# A nanobody against phosphoribosylglycinamide formyltransferase 1

A tryptophan on a helix is the landmark of this site, flanked by alanines and a glutamate, with a short strand and loops nearby. The target is phosphoribosylglycinamide formyltransferase 1 from Phycisphaerae, possibly just one domain of it, and the binder is a nanobody. Every structure and binding effect here is a computed estimate that only experiments could confirm.

Target sequence: MTTLAVLFSGGGRTVLNLLNKIEDGELNAKIVLAIASKKSISGIDVLADRGLDVAIARQDVDTQEDADNKISAWLNEAKPDLILLCGYLSLLPIEPWMQGKVLNIHPALLPDFGGKGMYGMRVHEAVIAHQKATSGCTVHIVDEEYDHGPTIVQETCEVSSEETPQSLADKVFALECVAYPNAIRMVMQN

Starting nanobody: QVQLVESGGGLVRPGGSLRLSCAASGSTIILYTMGWYRQAPGKQRELVARIDFNGNTDYADSVKGRFTISRDNAKNAVYLQMNSLKPEDTAVYYCNANSIINKDEEYWGQGTQVTVSS

Structure prediction before any mutation:
Amino acid sequence: MTTLAVLFSGGGRTVLNLLNKIEDGELNAKIVLAIASKKSISGIDVLADRGLDVAIARQDVDTQEDADNKISAWLNEAKPDLILLCGYLSLLPIEPWMQGKVLNIHPALLPDFGGKGMYGMRVHEAVIAHQKATSGCTVHIVDEEYDHGPTIVQETCEVSSEETPQSLADKVFALECVAYPNAIRMVMQN
Amino acid sequence: QVQLVESGGGLVRPGGSLRLSCAASGSTIILYTMGWYRQAPGKQRELVARIDFNGNTDYADSVKGRFTISRDNAKNAVYLQMNSLKPEDTAVYYCNANSIINKDEEYWGQGTQVTVSS
């Protein structure tokens, strides 16, 4: 059974989707480690209520370097088969054993609308502002740069003439809920 | 494989204090929930204090306000500060480690005797 570590900075809905797919038997994997970027994020209680033990990287007294060191130590001890970024907003330092094992999902059709600072609603606002006819999400292997590694899966949707950032965000999240499990299955098979 | 070795037990008068230590070896405790349990003669082993890998603590009602569990991941150690000791605290105290990655991985120390007596 494939072991997963998940890292998140927000409400945890990407992790919840993966957990639902695992519990429904649609994804043959186990989440062995869940890491919240910091103490105050809302996803911690949500995921704990689902039975996950959530590690908190940045406590009140920690620097970002302290948080990165804890994450590295936890990942090195757990040695998960895959490391999944689930709305994790910092760069994850990539150690040699992690190469090829770190996946990220981004709510745009990379390489468009990626990079530092391009996350959450900002992405959908930018897609609409640029009057794009299509949008979607991208699952990719993570390298040293934001949103830059090889693509595994993309899912697309139409951007209607009446689309709002919120309605687009809802469409794209529905695509993400299919795309991330699919990408994980593809990587597990190889 | 984690090996746990307790120390710091002994004989103390009521109202006194002791500090128990649990040294872990073989593996780091950073992904373990650590705990102290105790067993008095003729009784079942009971949870005294627990500290998870984030540092959150939980205590038995009978020891709240008197006992403090702490962990030092860098030294691979867990501690139990026991203040205002009472005769009913007399027991063998055991260190426990539970893996959060593999829930059936559980380790126990051999125990250390604490005796609170006049």
């Amino acid at each position: 059974m494939t072991t997963l570590a998940v890292l998140f900075s927000g409400g945890g809905r990407t992790v919840l989707n993966l957990l639902n797919k695992i519990e429904d038997g649609e994804l043959n994997a186990k989440i062995v480690l869940a890491i919240a970027s910091k103490k105050s994020i809302s996803g911690i209680d949500v995921l704990a209520d689902r039975g996950l033990d959530v590690a908190i990287a940045r406590q009140d007294v920690d620097t970002q370097e302290d948080a990165d060191n804890k994450i590295s130590a936890w990942l090195n001890e757990a040695k998960p088969d895959l490391i999944l970024l689930c709305g994790y907003l910092s760069l994850l330092p990539i150690e040699p054993w992690m190469q090829g094992k770190v996946l990220n999902i981004h709510p745009a059709l990379l390489p468009d609308f990626g990079g530092k600072g391009m996350y959450g609603m900002r992405v959908h606002e930018a897609v609409i502002a640029h009057q794009k006819a299509t949008s979607g999400c991208t699952v990719h292997i993570v390298d040293e740069e934001y949103d830059h590694g090889p693509t595994i899966v993309q899912e697309t949707c139409e951007v209607s003439s009446e689309e709002t950032p919120q309605s687009l965000a809802d469409k794209v999240f529905a695509l993400e809920c299919v795309a991330y499990p699919n990408a994980i299955r593809m990587v597990m098979q190889n | 494989q984690v090996q746990l070795v307790e120390s710091g037990g002994g004989l103390v008068r009521p109202g006194g204090s002791l500090r128990l230590s649990c040294a872990a070896s073989g593996s780091t405790i950073i992904l373990y929930t650590m705990g102290w349990y105790r067993q008095a003669p003729g009784k079942q082993r009971e949870l005294v204090a627990r500290i998870d890998f984030n540092g959150n603590t939980d205590y038995a009602d009978s020891v709240k306000g008197r006992f403090t569990i702490s962990r030092d991941n860098a030294k691979n150690a867990v501690y139990l500060q026991m203040n205002s000791l009472k005769p009913e605290d007399t027991a063998v105290y055991y260190c426990n480690a539970n893996s959060i990655i593999n829930k059936d991985e559980e380790y126990w120390g051999q125990g250390t005797q604490v005796t609170v007596s006049s």

Numbering runs sequentially along each chain rather than following an antibody scheme, and substitutions are always in the binder. At the start, the binder's CDR1 loop lies against the target helix bearing Trp74, CDR2 follows target residues Asp53 to Gln59, and CDR3 meets target Val32, Asp53 and Ala78.

## The helix and the target's Asp53

Round 1 tries I30L in CDR1, where the isoleucine rests against target Ala73, Trp74 and Glu77. What is your call: keep, cut or indifferent?

Result: Indifferent. Predicted binding is about flat, so the starting design stays. Leucine holds Ala73 and Trp74 but lets go of Glu77, while binder Thr28 trades its packing against Glu77 for a hydrogen bond. Either greasy isomer seems to suit this surface.

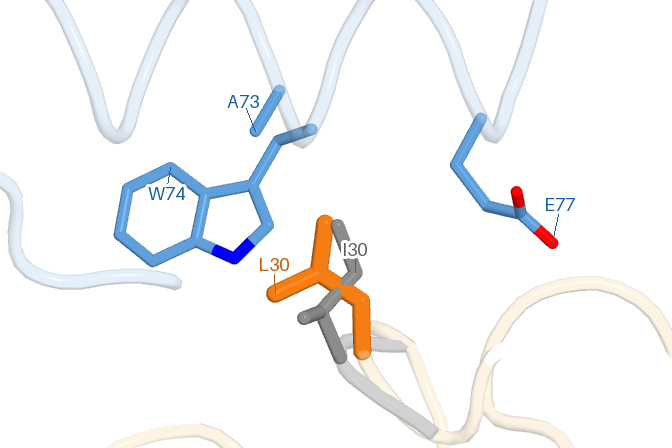
I30L beside Ala73, Trp74 and Glu77, with the old side chain gray, the new one orange and target residues blue. Each close-up shows one of several predicted models, with close polar atoms joined by dashes; some don't hold up in repeat predictions, and the text doesn't count them.

Round 2 makes I100W in CDR3, replacing an isoleucine that leans on target Asp53. How should this variant bind, compared with the best design so far?

Result: Far more weakly, by prediction, and it is dropped. No reliable bound arrangement emerges, so there are no new contacts to read. The indole may simply be too bulky here.

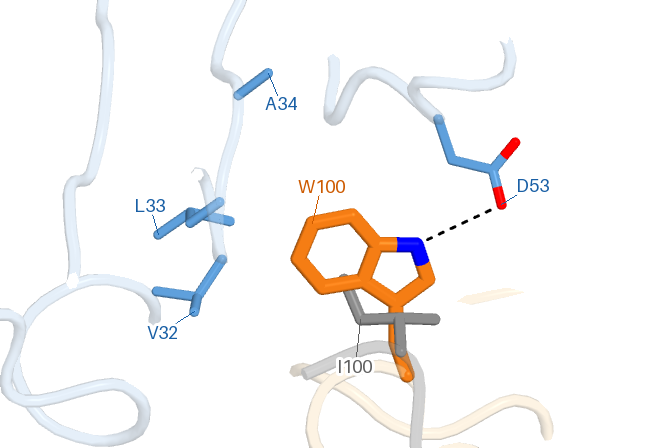
I100W with target Val32, Leu33, Ala34 and Asp53.

## Across the CDR loops

Round 3 combines I30Q, F53Y, I100L and I101F. Binder Ile30 touches the helix, Phe53 covers target Asp53, Val54 and Ala55, Ile100 meets Asp53, and Ile101 reaches Val32 and Ala78. A basic question: what happens to affinity?

Result: Predicted affinity falls sharply, and the set is discarded. The variant cannot be placed with any certainty. Added polarity or bulk could disturb the fit, but no single substitution can be blamed.

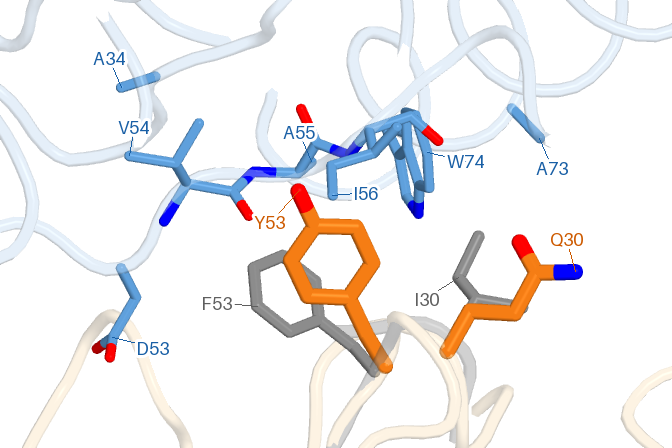
F53Y and I30Q, laid onto the earlier pose, near target Asp53 to Ile56, Ala73 and Trp74.

Round 4 brings T28D, L31Y, F53G and I100Y. Binder Thr28 touches target Glu77, Leu31 nestles against Trp74, Glu77 and Ala78, and Phe53 and Ile100 both meet Asp53. Would the complex be more or less stable?

Result: Much less stable in the prediction, with no dependable pose, so we leave it. Aspartate might repel Glu77, glycine removes a packing surface, and the tyrosines may crowd their neighbours.

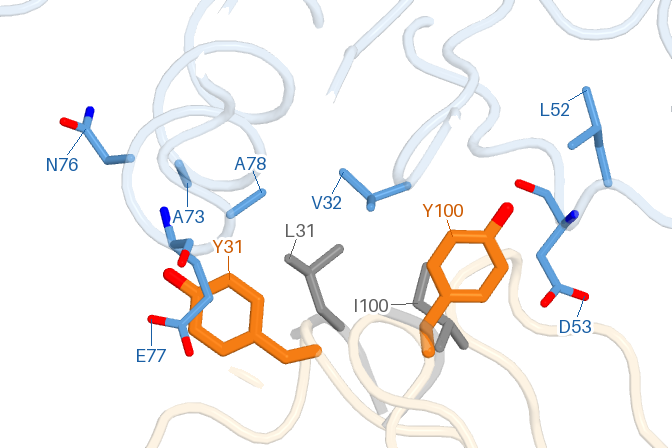
L31Y and I100Y, laid onto the earlier pose, near target Asp53, Glu77 and Ala78.

Round 5 tries T28R, I30L, L31Y and F53Y, changing the CDR1 side chains that lie on the helix and the phenylalanine over target Asp53 to Ala55. Keep, cut or indifferent?

Result: Cut. Predicted binding is far worse, and the docking is unresolved. Since I30L was harmless alone, suspicion falls on the other substitutions, each of which adds bulk.

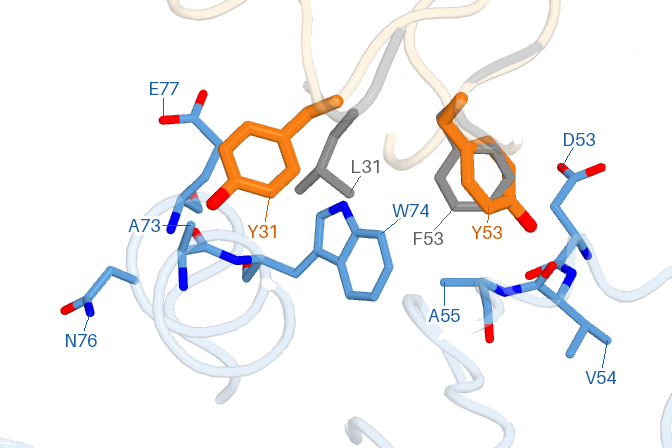
F53Y and L31Y, laid onto the earlier pose, near target Asp53 to Ala55, Trp74 and Glu77.

Round 6 pairs F53N with I100L. Both old side chains touch target Asp53, and the phenylalanine also covers Val54 and Ala55. How does the variant compare with the best design so far?

Result: It is predicted to bind far more weakly, finds no convincing position and is set aside. Asparagine gives up a hydrophobic surface and leucine moves a branch point; either could matter.

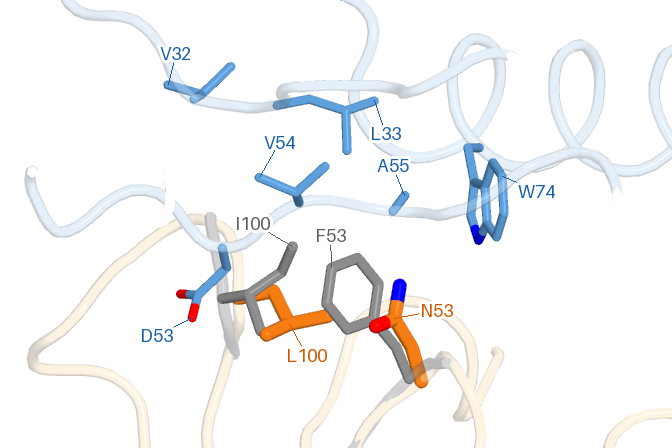
F53N and I100L, laid onto the earlier pose, near target Asp53, Val54 and Ala55.

Round 7 pairs T28K with I100V, at residues touching target Glu77 and Asp53 respectively. What does that do to affinity?

Result: It raises predicted affinity, and both substitutions go forward. Valine still rests on Asp53, while lysine only grazes Glu77, with no salt bridge. A positive charge near an acidic surface could help, as could a smaller side chain with isoleucine's branching, but the contacts do not settle it.

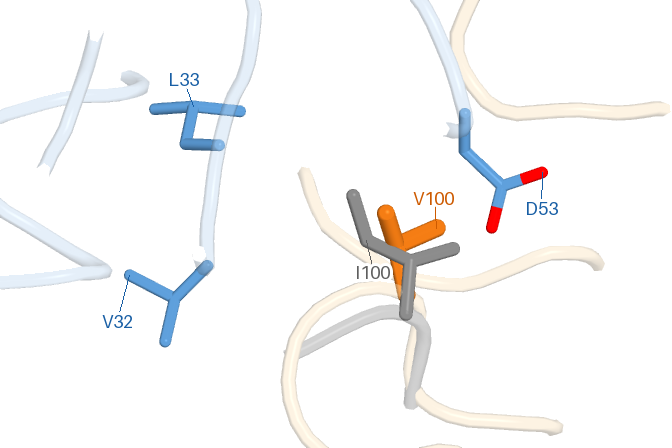
I100V with target Val32, Leu33 and Asp53.

Round 8 makes I30E, L31P, F53V and V100D. Binder Ile30 and Leu31 lie around target Trp74 and Glu77, Phe53 spans Asp53 to Ala55, and Val100 meets Asp53. More stable, or less?

Result: The computed complex is far less stable and has no trustworthy geometry, so the set is rejected. New acids would face the target's own Glu77 and Asp53, and proline could distort CDR1.

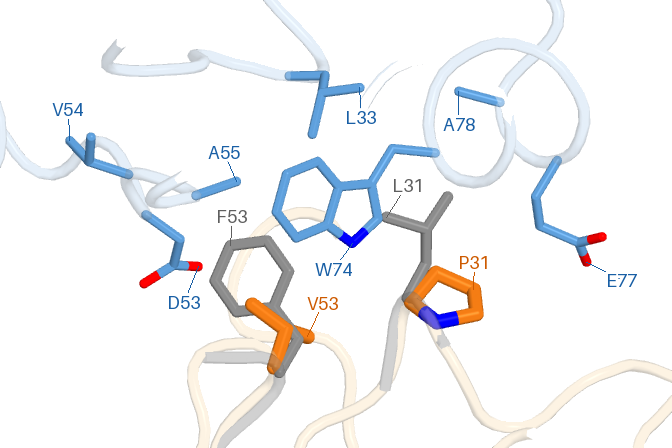
L31P and F53V, laid onto the earlier pose, near target Asp53 to Ala55, Trp74, Glu77 and Ala78.

Round 9 tries N54D and V100T. Binder Asn54 hydrogen-bonds to the backbone of target Val54 and Ile56, lies against Ala55 and Ile56, and bonds through its own backbone to Gln59. Val100 touches Asp53. Keep, cut or indifferent?

Result: Cut. Predicted binding worsens greatly, and no clear pose remains. Both swaps preserve shape, which points to chemistry: aspartate loses the amide's hydrogen-bond donor and adds charge, while threonine exchanges a methyl for a hydroxyl.

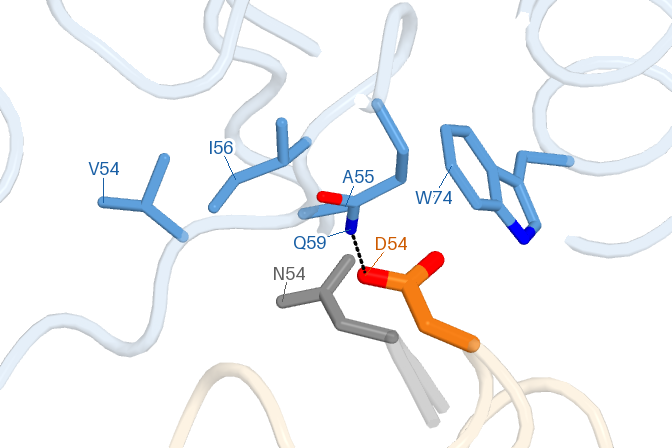
N54D with target Val54, Ala55, Ile56, Gln59 and Trp74.

## CDR3 and the target strand

Round 10 makes I101Y, where isoleucine touches target Val32 and Ala78. How does this variant bind relative to the best design so far?

Result: More tightly, by prediction, and it takes over as the best design so far. Tyrosine leaves Ala78, lies against Val32, Leu33, Leu52 and Asp53, and hydrogen-bonds to the backbone of Ala34 and Asp53. Binder Asn102 also gains a hydrogen bond to target Lys30. A ring with a polar tip apparently serves both the greasy side chains and the backbone here.

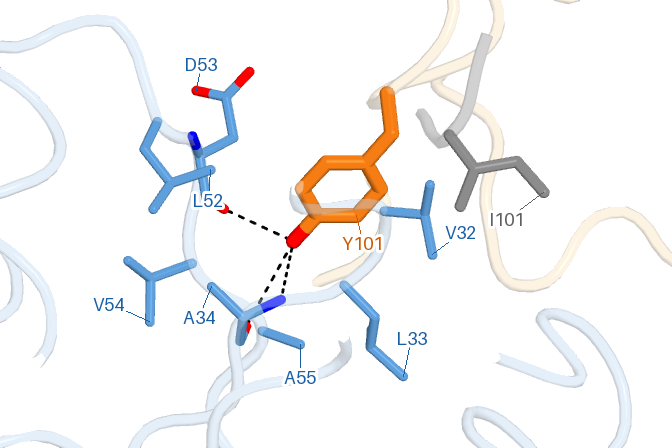
I101Y with target Val32 to Ala34 and Leu52 to Ala55.

Round 11 makes Y101L, replacing the tyrosine that sits among target Val32, Leu33, Leu52 and Asp53 and bonds to the backbone. What does it do to affinity?

Result: It greatly reduces predicted affinity, so tyrosine stays. Leucine touches only Val32 and Ala78, as isoleucine did. The backbone hydrogen bonds disappear, along with binder Asn102's bond to target Lys30. Hydrophobicity alone seems a poor replacement for tyrosine's reach and hydroxyl.

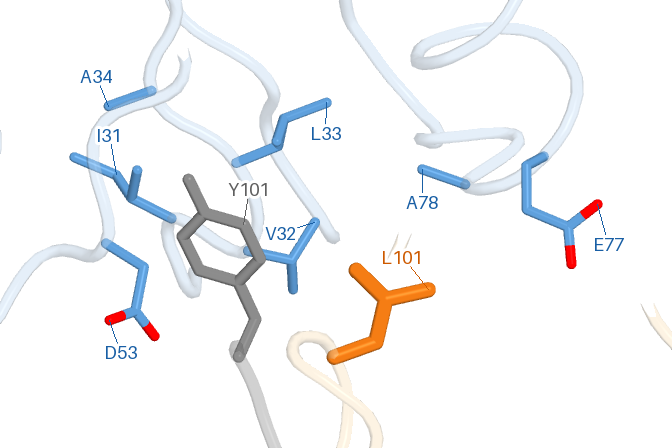
Y101L with target Ile31 to Ala34, Asp53, Glu77 and Ala78.

## The helix face and neighbouring loops

Round 12 combines I30L, D52N, F53I and N98Q. Binder Ile30 touches target Ala73, Trp74 and Glu77, now with a backbone hydrogen bond to Trp74, and Phe53 covers Asp53 to Ala55. Binder Asp52 and Asn98 make no lasting contact. Would the complex be more or less stable?

Result: More stable, as computed, and the whole set is carried forward. Yet the contacts shrink: Leu30 touches only Ala73, Ile53 only Ala55, and binder Asn52 and Gln98 stay clear of the target. Hydrogen bonds from binder Lys28's backbone to Glu77 and from Asn102 to target Lys30 also go. Removing a negative charge might help against this acidic site, but the contacts do not explain the gain.

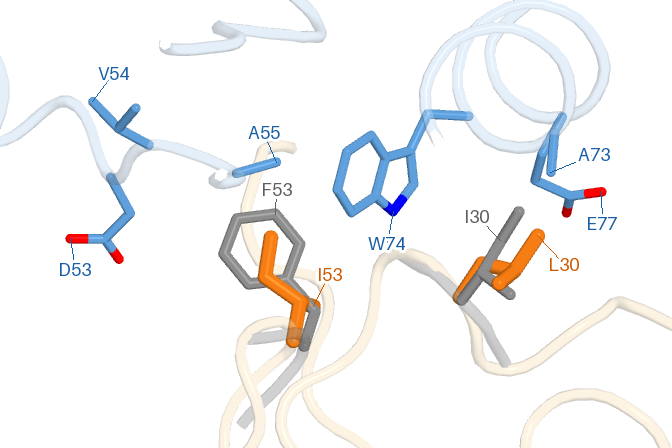
I30L and F53I with target Asp53 to Ala55, Ala73, Trp74 and Glu77.

Round 13 tries S27T, L30A, L31Y and Y101R. Binder Ser27 by now just brushes target Glu77, Leu30 touches Ala73, Leu31 sits by Trp74, and Tyr101 bonds to the backbone of Ala34 and Asp53. Keep, cut or indifferent?

Result: Cut. Predicted binding is far worse, with no credible placement. Disturbing the helix and strand contacts together may leave too little to hold the nanobody.

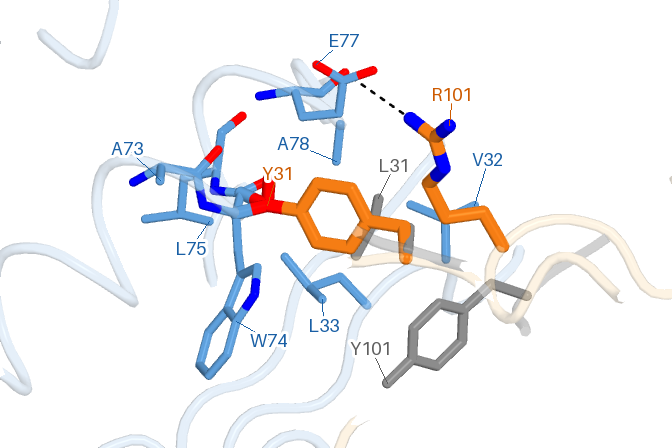
Y101R and L31Y, laid onto the earlier pose, near target Val32, Leu33, Trp74, Glu77 and Ala78.

Round 14 makes K28T, I53F, N56K and Y101I. Binder Lys28 grazes target Glu77, Ile53 touches Ala55, Asn56 has no steady partner, and Tyr101 lies between Leu33 and Asp53. How does it compare with the best design so far?

Result: It is expected to bind far more weakly and is dropped. Thr28 still only grazes Glu77, and Lys56 finds no partner. Phe53 regains target Asp53 and Val54, and Leu30 gains Trp74, but Ile101 keeps only Val32. Given round 11, losing tyrosine is the likeliest cause.

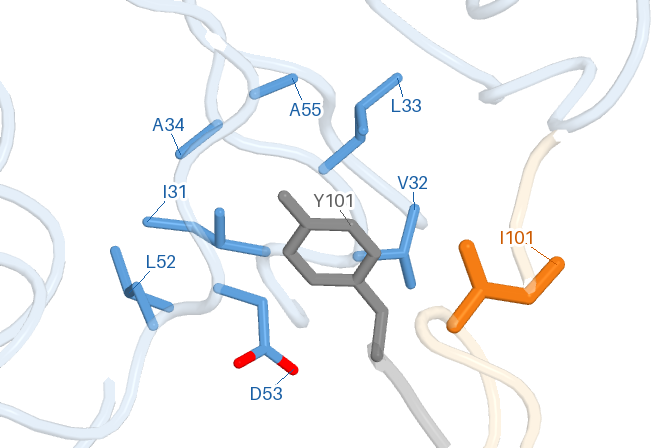
Y101I with target Ile31 to Ala34, Leu52, Asp53 and Ala55.

Round 15 makes S27L, at the serine in faint contact with target Glu77. What does this do to affinity?

Result: Predicted affinity drops steeply, so serine stays. Leucine makes no lasting contact, and binder Leu30 shifts from target Ala73 to Trp74. Perhaps a large greasy group here unsettles CDR1, though such small contact changes hardly explain the size of the loss.

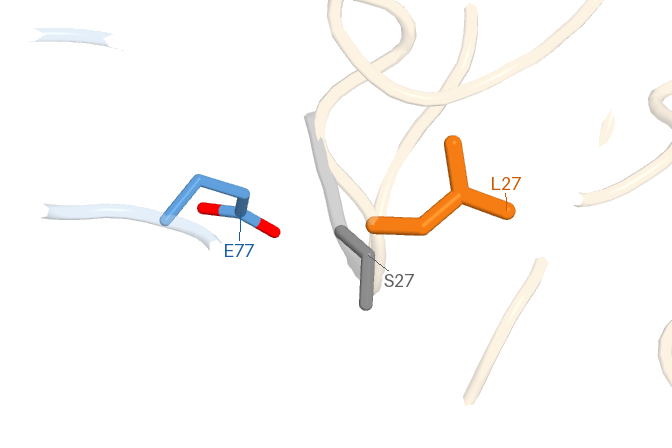
S27L beside target Glu77.

## The strand and helix contacts

Round 16 pairs Y101W with N102W. The tyrosine bonds to the backbone of target Ala34 and Asp53, while the asparagine only skims Lys30. More stable, or less?

Result: Far less stable by prediction, and both are rejected. Trp101 spreads over target Ile31 to Ala34, Leu52 and Asp53, Trp102 lies against Lys30, and binder Leu30 moves from Ala73 to Trp74. The backbone hydrogen bonds are gone, however. Broader packing may not make up for them, although Trp102 could share the blame.

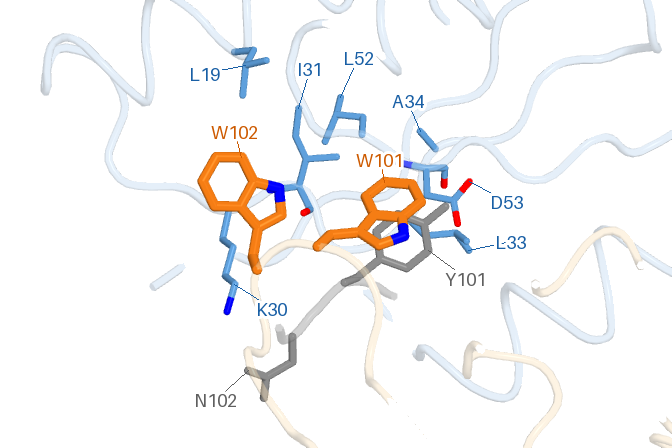
Y101W and N102W with target Lys30, Ile31, Leu33, Ala34, Leu52 and Asp53.

Round 17 tries L30I and L31I. The first leucine touches target Ala73, and the second Trp74, Glu77 and Ala78. Keep, cut or indifferent?

Result: Cut, because predicted binding is far worse. Both isoleucines settle on Trp74 and Glu77, giving up Ala73 and Ala78, though binder Lys28 regains its backbone bond to Glu77. The isomers were interchangeable at position 30 in round 1, so branching at position 31 is the stronger suspect, even if the surroundings have since changed.

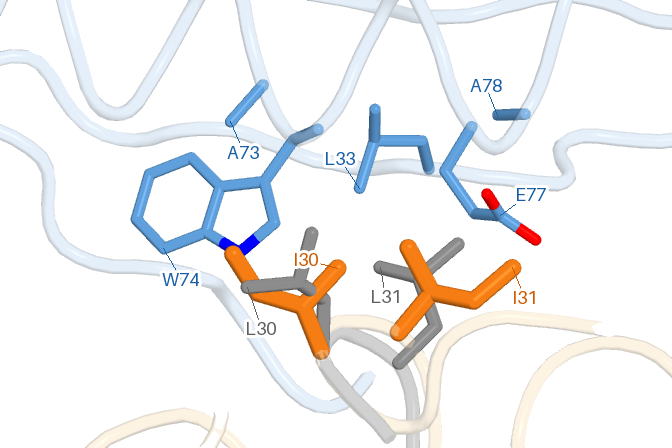
L31I and L30I with target Leu33, Ala73, Trp74, Glu77 and Ala78.

Round 18 combines K28Q, L31Y, N54S and K103Q. Binder Lys28 and Lys103 now only brush target Glu77 and Gly51 respectively, Leu31 rests by Trp74, and Asn54 bonds to the backbone of Val54 and Ile56. How does this variant bind beside the best design so far?

Result: Far more weakly, by prediction, with no settled pose, and it is discarded. Tyrosine may crowd the helix, serine may fall short of the target backbone, and the lost positive charges could also count.

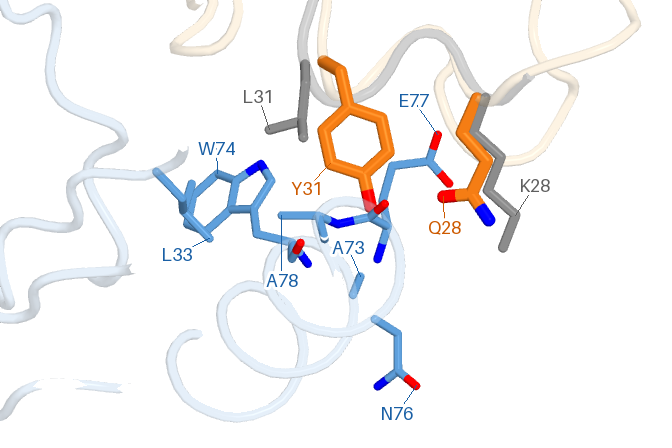
L31Y and K28Q, laid onto the earlier pose, near target Ala73, Trp74, Glu77 and Ala78.

## What this target wants

The best design overall comes from round 12 and carries T28K, I30L, D52N, F53I, N98Q, I100V and I101Y. It is predicted to bind far better than the start, with a confidently modelled interface.

Final nanobody: QVQLVESGGGLVRPGGSLRLSCAASGSKILLYTMGWYRQAPGKQRELVARININGNTDYADSVKGRFTISRDNAKNAVYLQMNSLKPEDTAVYYCNAQSVYNKDEEYWGQGTQVTVSS

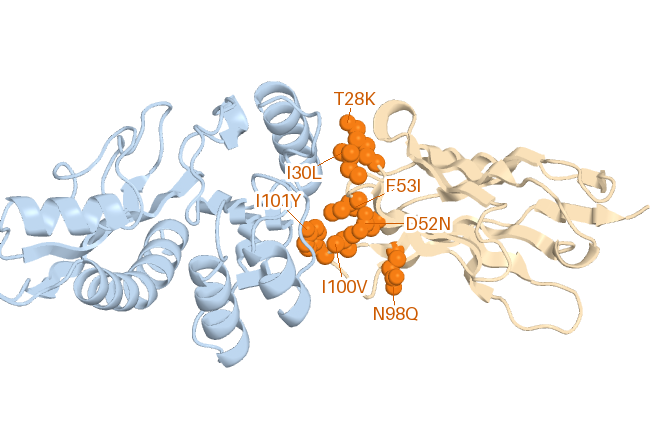
The whole final complex, target pale blue and binder pale orange, with side chains that differ from the start as orange spheres.

The predictions most clearly favor tyrosine at binder position 101, where it both packs between target Leu33 and Asp53 and hydrogen-bonds to the backbone. They also favor Leu31 against the Trp74 helix and Asn54 along the backbone of target Val54 and Ile56. Every variant that replaced either fared far worse, though always with other substitutions present.

Around these, the predictions favor moderately sized hydrophobic side chains: leucine or isoleucine at binder position 30, isoleucine or phenylalanine at 53, and valine or isoleucine at 100. They argue against tryptophan at 100, leucine at 27 or 101 and, less directly, tyrosine at 31 or new acids near target Asp53 and Glu77. Extra contact alone does not ensure a better prediction here; fit and hydrogen bonds to the target's backbone appear to matter more.